Researcher: The binder covers a largely helical surface, rich in arginine and lysine, on a glutaredoxin domain-containing protein from an unclassified Corynebacterium.

Target: MTYHATVYSAPGCQRCRITALQLQKMGVDTTTVQIADHPDKAADMRARGELTLPLVEVSDEDGERFRWTDMRKDNLDALKALVNT

Starting minibinder, 92 residues: DPRLQVAKEMVKAGPKTKRDAKDIFILLEIIMDNLADEADSLKTLMKVKKTKKLLKKLKKLIDKAESKKLSKKESKEIKDVAMQIVNILMSN

Structure prediction before any mutation:
Amino acid sequence: MTYHATVYSAPGCQRCRITALQLQKMGVDTTTVQIADHPDKAADMRARGELTLPLVEVSDEDGERFRWTDMRKDNLDALKALVNT
Amino acid sequence: DPRLQVAKEMVKAGPKTKRDAKDIFILLEIIMDNLADEADSLKTLMKVKKTKKLLKKLKKLIDKAESKKLSKKESKEIKDVAMQIVNILMSN
Repeated sequence: MTYHATVYSAPGCQRCRITALQLQKMGVDTTTVQIADHPDKAADMRARGELTLPLVEVSDEDGERFRWTDMRKDNLDALKALVNT
Repeated sequence: DPRLQVAKEMVKAGPKTKRDAKDIFILLEIIMDNLADEADSLKTLMKVKKTKKLLKKLKKLIDKAESKKLSKKESKEIKDVAMQIVNILMSN
């Protein structure tokens, strides 16, 4: 499976930097964008009570597979395991 | 390793909150795990072992902090241990 990740970031977000760097290290094709350019995503986060960046969306050929917010080592590790299968 | 450079920057700035310290811990743990996965020499395996030991110490210091804001003493203790880890990971 080939995975792509979008990391919604903001200026100065170290958690976003760390997340994107780790995704890239795992060989996941990673695109970082500014959350300010995606008001629909910011609204979705607010509706879910998610107040902390990054927002991470991971997809494969079949569609969106994973979504999380904040820096989540557990989710990064889970994705690493899937990439390695 | 750009992640190690980020880690060095975060540690040098000094954690002011328990969350800052947790972010440092998570990043250092990520770097250590990746190093362990790629380890192919005794030198690197010893570096991983030393890092694991210090990460356990770092976690204990972070968990011991009772409030969101770290005292000056707590921040210094966490920074000192985290810098030891950074130095080990940067060594050849």

How do they meet?

Modeller: The binder's first two helices lie across the target's Ile18, Leu21 and Met71, with salt bridges around them. All structures and binding outcomes here are computed, not measured.

Researcher: The binder's Ile26, in helix 2, rests against the target's Met71 and Lys73. Would I26T change predicted binding?

Modeller: Yes, it is far weaker, with no reliable pose. Threonine's smaller, more polar side chain may cover that patch less well, at least in this starting design.

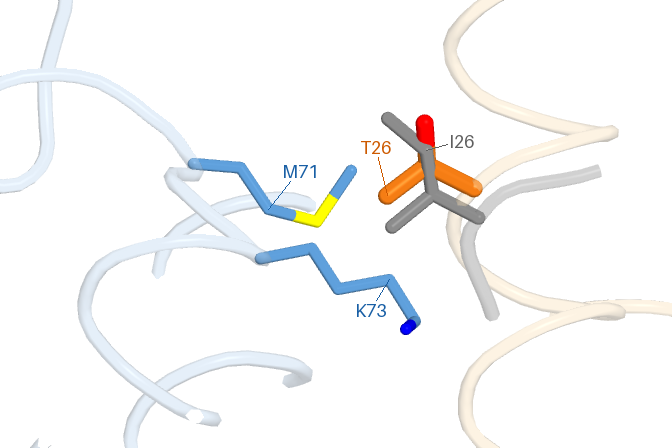
I26T beside the target's Met71 and Lys73, with the old side chain gray, the new one orange and target residues blue. In every panel, a dashed line is a polar contact in that particular model; the text counts only contacts that most of the models share.

Researcher: In helix 1, the binder's Glu9 forms a salt bridge with the target's Arg17, while in helix 2 its Leu27 touches the target's Ile18. Gain, loss or no change from E9Y with L27F?

Modeller: A large predicted loss, with the binder's placement uncertain. Tyrosine gives up the charge pair and phenylalanine adds bulk, so either could be responsible.

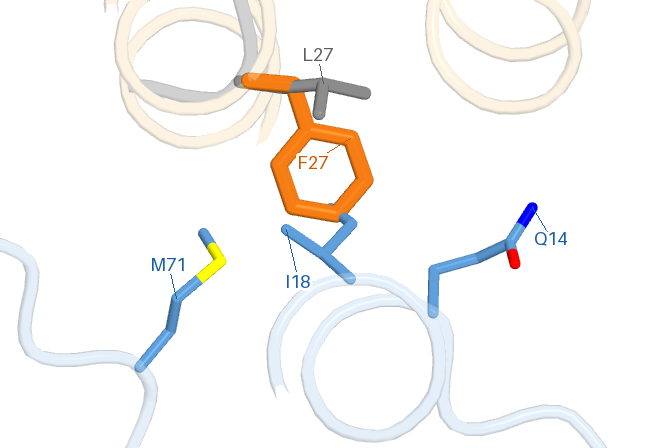
L27F, overlaid on the earlier pose, with the target's Gln14, Ile18 and Met71.

Researcher: On helix 2, the binder's Arg19 pairs with the target's Asp70 and lies against its Arg15, and the binder's Asp37 pairs with the target's Lys80. Would R19Y with D37Y help or hurt?

Modeller: Hurt badly, in the prediction, and no dependable complex emerges. Two salt bridges are given up together, and their shares can't be separated.

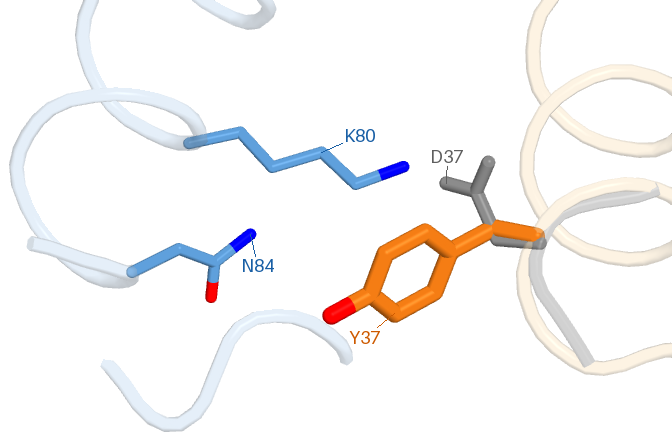
D37Y, overlaid on the earlier pose, with the target's Lys80 and Asn84.

Researcher: The binder's Pro2 touches the target's Leu21. Its Asp23 nestles against the target's Met71 and Arg15, forming a salt bridge with the latter. Where does the P2Y, D23E variant stand?

Modeller: Far behind the start in predicted binding, without a settled pose. Glutamate keeps the charge but may reach too far, or the tyrosine may disturb the start of helix 1.

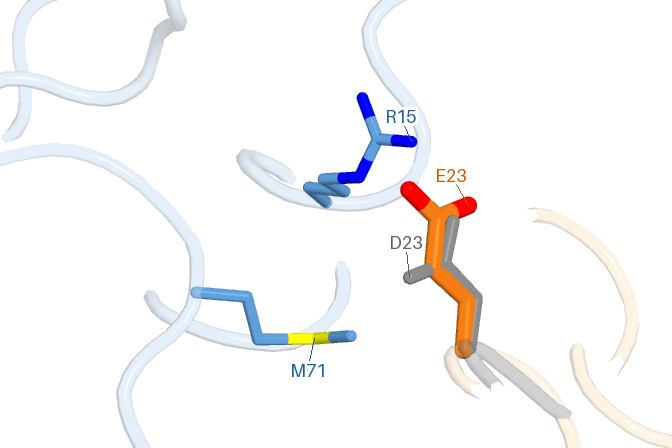
D23E, overlaid on the earlier pose, with the target's Arg15 and Met71.

Researcher: The binder's Asp33, in helix 2, pairs with the target's Lys73 and sits near its like-charged Asp77. Would D33E bind any differently?

Modeller: No, essentially the same in the model, so Asp33 stays. Glutamate retains both the salt bridge and the acidic neighbour, and the flexible lysine probably accommodates either length.

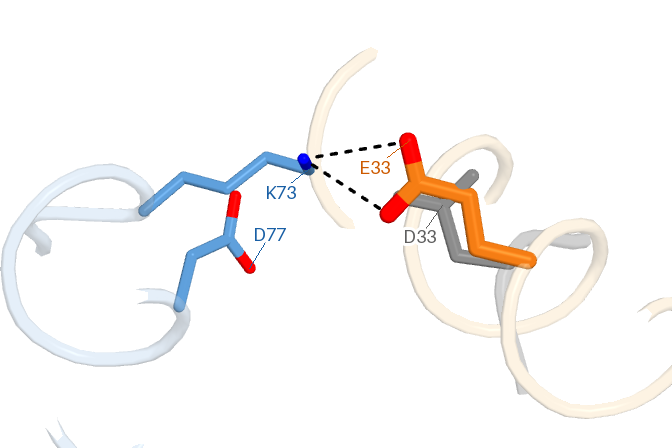
D33E with the target's Lys73 and Asp77.

Researcher: Gain, loss or no change from L27W, replacing the binder leucine that meets the target's Ile18?

Modeller: A heavy predicted loss, with no convincing placement. This mutation stands alone, and it suggests that a large ring can't fit between helix 2 and the target.

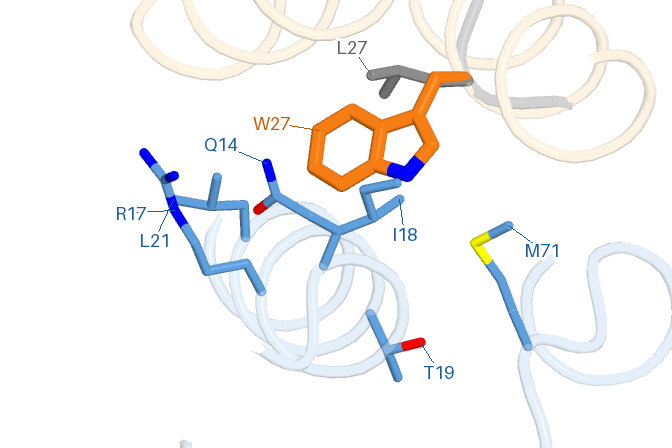
L27W, overlaid on the earlier pose, with the target's Gln14, Arg17, Ile18, Thr19, Leu21 and Met71.

Researcher: The binder's Arg3 hydrogen-bonds to the target's Gln22 and lies along Leu21 and the like-charged Lys25. Would R3N help or hurt, combined with I26Y at the contact with the target's Met71 and Lys73?

Modeller: It is predicted to hurt greatly, leaving the pose unresolved. Asparagine lacks arginine's reach and tyrosine may crowd Met71, but neither can be singled out.

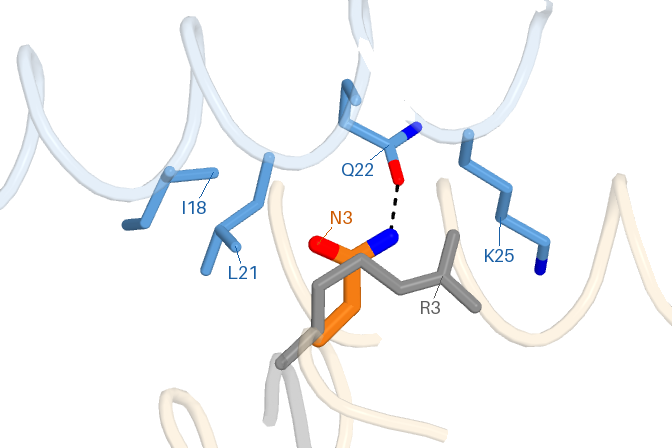
R3N with the target's Ile18, Leu21, Gln22 and Lys25.

Researcher: E9D shortens the binder's acid that pairs with the target's Arg17. Where does that variant stand?

Modeller: Far behind the start computationally, with no trustworthy pose. Charge alone seems insufficient: aspartate may fall short of Arg17, and it is also less suited to a helix.

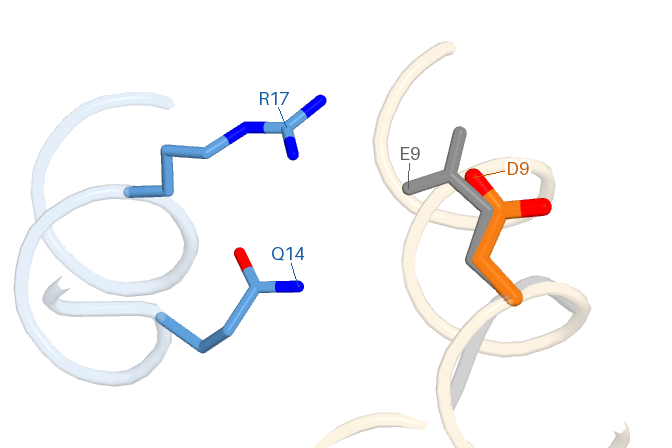
E9D, overlaid on the earlier pose, with the target's Gln14 and Arg17.

Researcher: The binder's Leu42, in helix 3, has no lasting contact with the target. Would L42K change binding?

Modeller: Yes, predicted binding is far stronger, and this becomes the best design so far. Lys42 makes no lasting contact either, so the interface doesn't explain it. An effect on the binder's own fold is possible, but that is a guess.

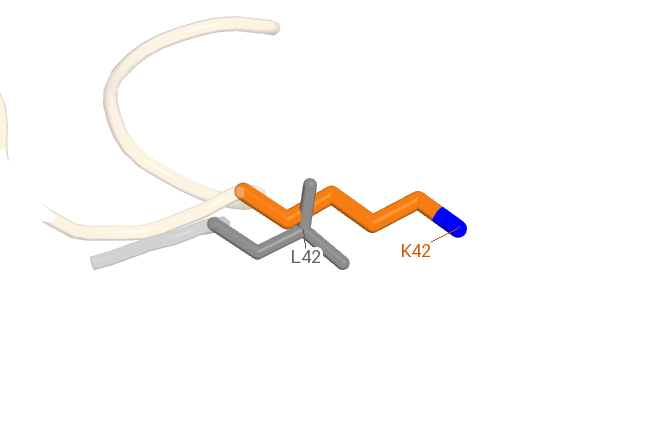
L42K, with no target residue close enough to be drawn.

Researcher: With Lys42 in place, the binder's Arg19 still pairs with the target's Asp70 beside Arg15, and its Ile26 touches the target's Met71. Gain, loss or no change from R19Q with I26E?

Modeller: A large loss in the model, which finds no firm pose. Glutamine can't form the salt bridge, and glutamate puts a charge against a nonpolar methionine. Either might account for it.

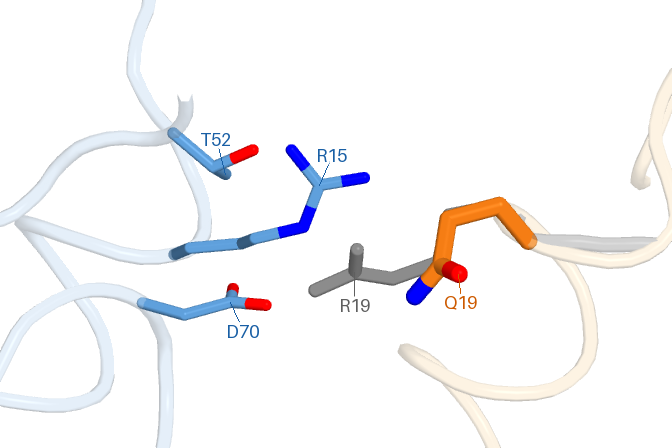
R19Q, overlaid on the earlier pose, with the target's Arg15, Thr52 and Asp70.

Researcher: Would E9Y with D37T help or hurt? Those binder acids pair with the target's Arg17 and Lys80, respectively.

Modeller: Hurt severely, by prediction, with the complex left uncertain. Neutral side chains presumably serve those positive partners poorly, though the pair doesn't show how much Asp37 matters alone.

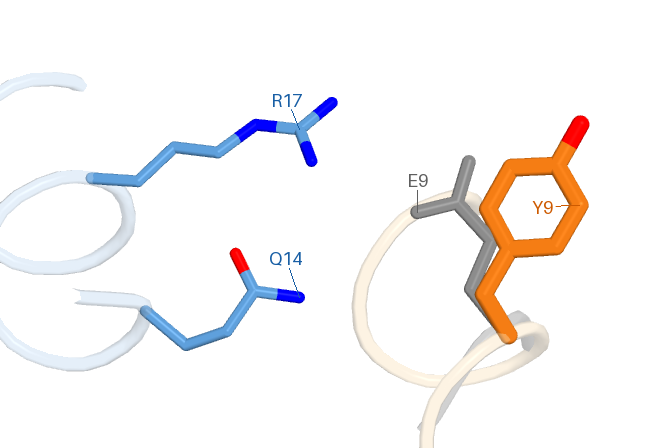
E9Y, overlaid on the earlier pose, with the target's Gln14 and Arg17.

Researcher: I26T with L27A shrinks the binder residues touching the target's Met71 and Ile18. Where does it stand against the best design so far?

Modeller: Ahead in predicted binding, so both mutations join Lys42. Thr26 still touches Met71, and Ala27 still touches Ile18. The binder's Met10 shifts from the target's Ile18 to Gln14, while its Asn34 loses a hydrogen bond to the target's Lys80 and settles against Lys25. Less bulk may let the helices seat differently. I26T did poorly in the starting design, so its surroundings seem to matter.

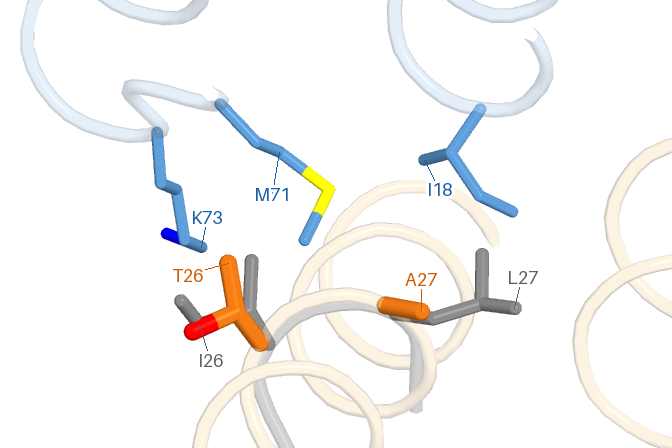
I26T and L27A with the target's Ile18, Met71 and Lys73.

Researcher: The binder's Thr26 now meets the target's Met71. Would reverting it with T26I change binding?

Modeller: No, the prediction is about the same, and Thr26 stays. Isoleucine also touches Met71. Since either residue serves here, the preceding gain probably comes from L27A.

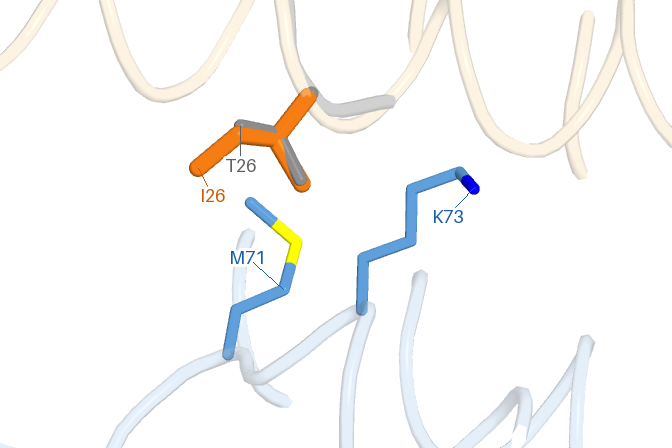
T26I with the target's Met71 and Lys73.

Researcher: The binder's Met10, in helix 1, leans on the target's Gln14. Gain, loss or no change from M10T?

Modeller: A large predicted loss. Thr10 only grazes Gln14, and the binder's Asn34 loses contact with the target's Lys25. Methionine's length probably bridges a gap that threonine can't, helping to steady the wider interface.

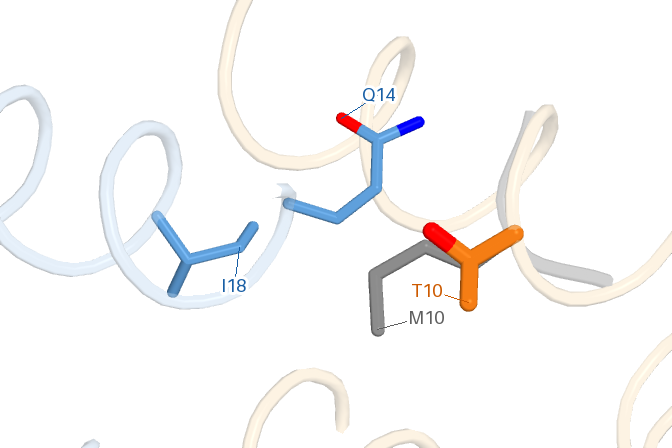
M10T with the target's Gln14 and Ile18.

Researcher: The binder's Glu9 pairs with the target's Arg17, and its Arg19 with the target's Asp70, near Arg15. Would E9A with R19E help or hurt?

Modeller: Hurt greatly in the calculation, with no credible pose. Alanine removes one salt bridge, and glutamate may repel Asp70 however well it suits Arg15. The blame can't be divided.

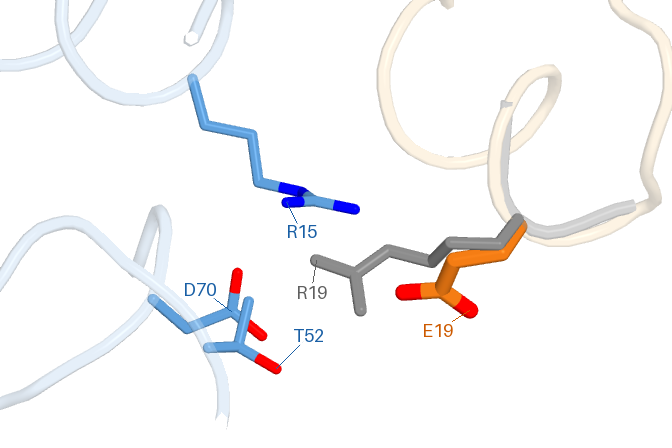
R19E, overlaid on the earlier pose, with the target's Arg15, Thr52 and Asp70.

Researcher: The binder's Asp23 touches the target's Met71 and pairs with its Arg15. Where does D23Q stand?

Modeller: Far behind the best design so far, as modelled, and without a reliable placement. Glutamine is both neutral and longer. The variant containing D23E also fared badly, which is consistent with a need for a short acid.

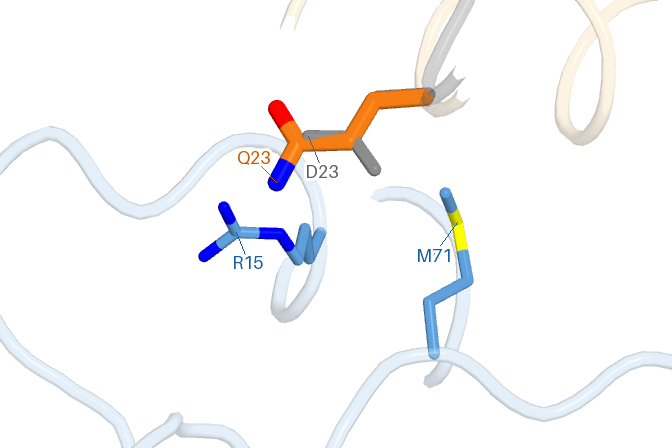
D23Q, overlaid on the earlier pose, with the target's Arg15 and Met71.

Researcher: The binder's Asn34, in helix 2, hydrogen-bonds to the target's Gln22 and touches Lys25. Would N34K change binding?

Modeller: Yes, it is predicted to be far weaker, with no clear pose. Lysine probably disrupts that hydrogen bond and brings positive charge near the target's Lys25 and Lys80.

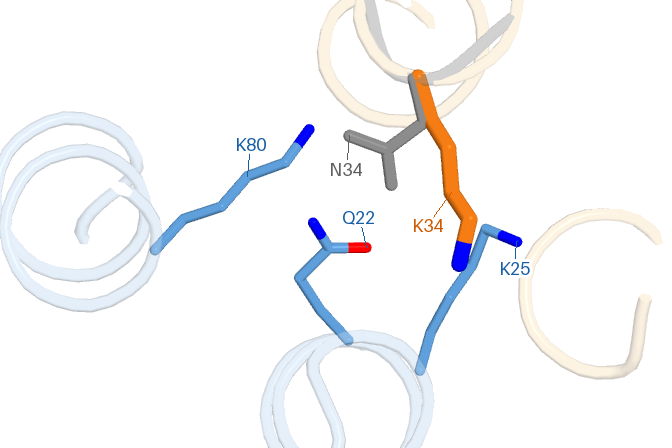
N34K, overlaid on the earlier pose, with the target's Gln22, Lys25 and Lys80.

Researcher: Which design is best overall?

Modeller: The one carrying I26T, L27A and L42K. It has a confidently modelled interface and far better predicted binding than the start.

Final sequence: DPRLQVAKEMVKAGPKTKRDAKDIFTALEIIMDNLADEADSKKTLMKVKKTKKLLKKLKKLIDKAESKKLSKKESKEIKDVAMQIVNILMSN

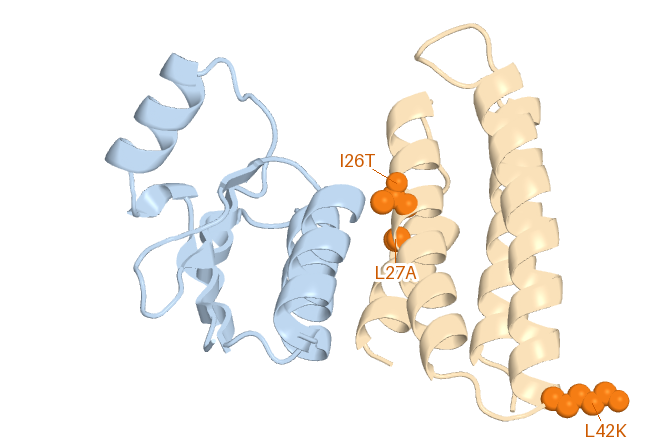
The final complex, with the target pale blue, the binder pale orange and the changed side chains as orange spheres.

Researcher: What does this target want from a binder?

Modeller: The predictions favor acids facing its positive residues: binder Glu9 for Arg17, Asp23 for Arg15, and aspartate or glutamate at 33 for Lys73. The binder's Asp37, Glu38 and Arg19 pair with the target's Lys80, Lys25 and Asp70, and its Arg3 bonds to Gln22, though none of these is changed in isolation.

Among the binder's uncharged positions, they favor a small residue at 27 against Ile18, a long one such as Met10 against Gln14, and Asn34 beside Gln22. With Ala27 and Lys42 present, threonine or isoleucine at 26 suits Met71. Lys42 is favored too, for reasons the contacts don't reveal. The changes to avoid, on these predictions, are large rings at 27, shortening 9 or 10, neutralizing 23 and placing a positive charge at 34.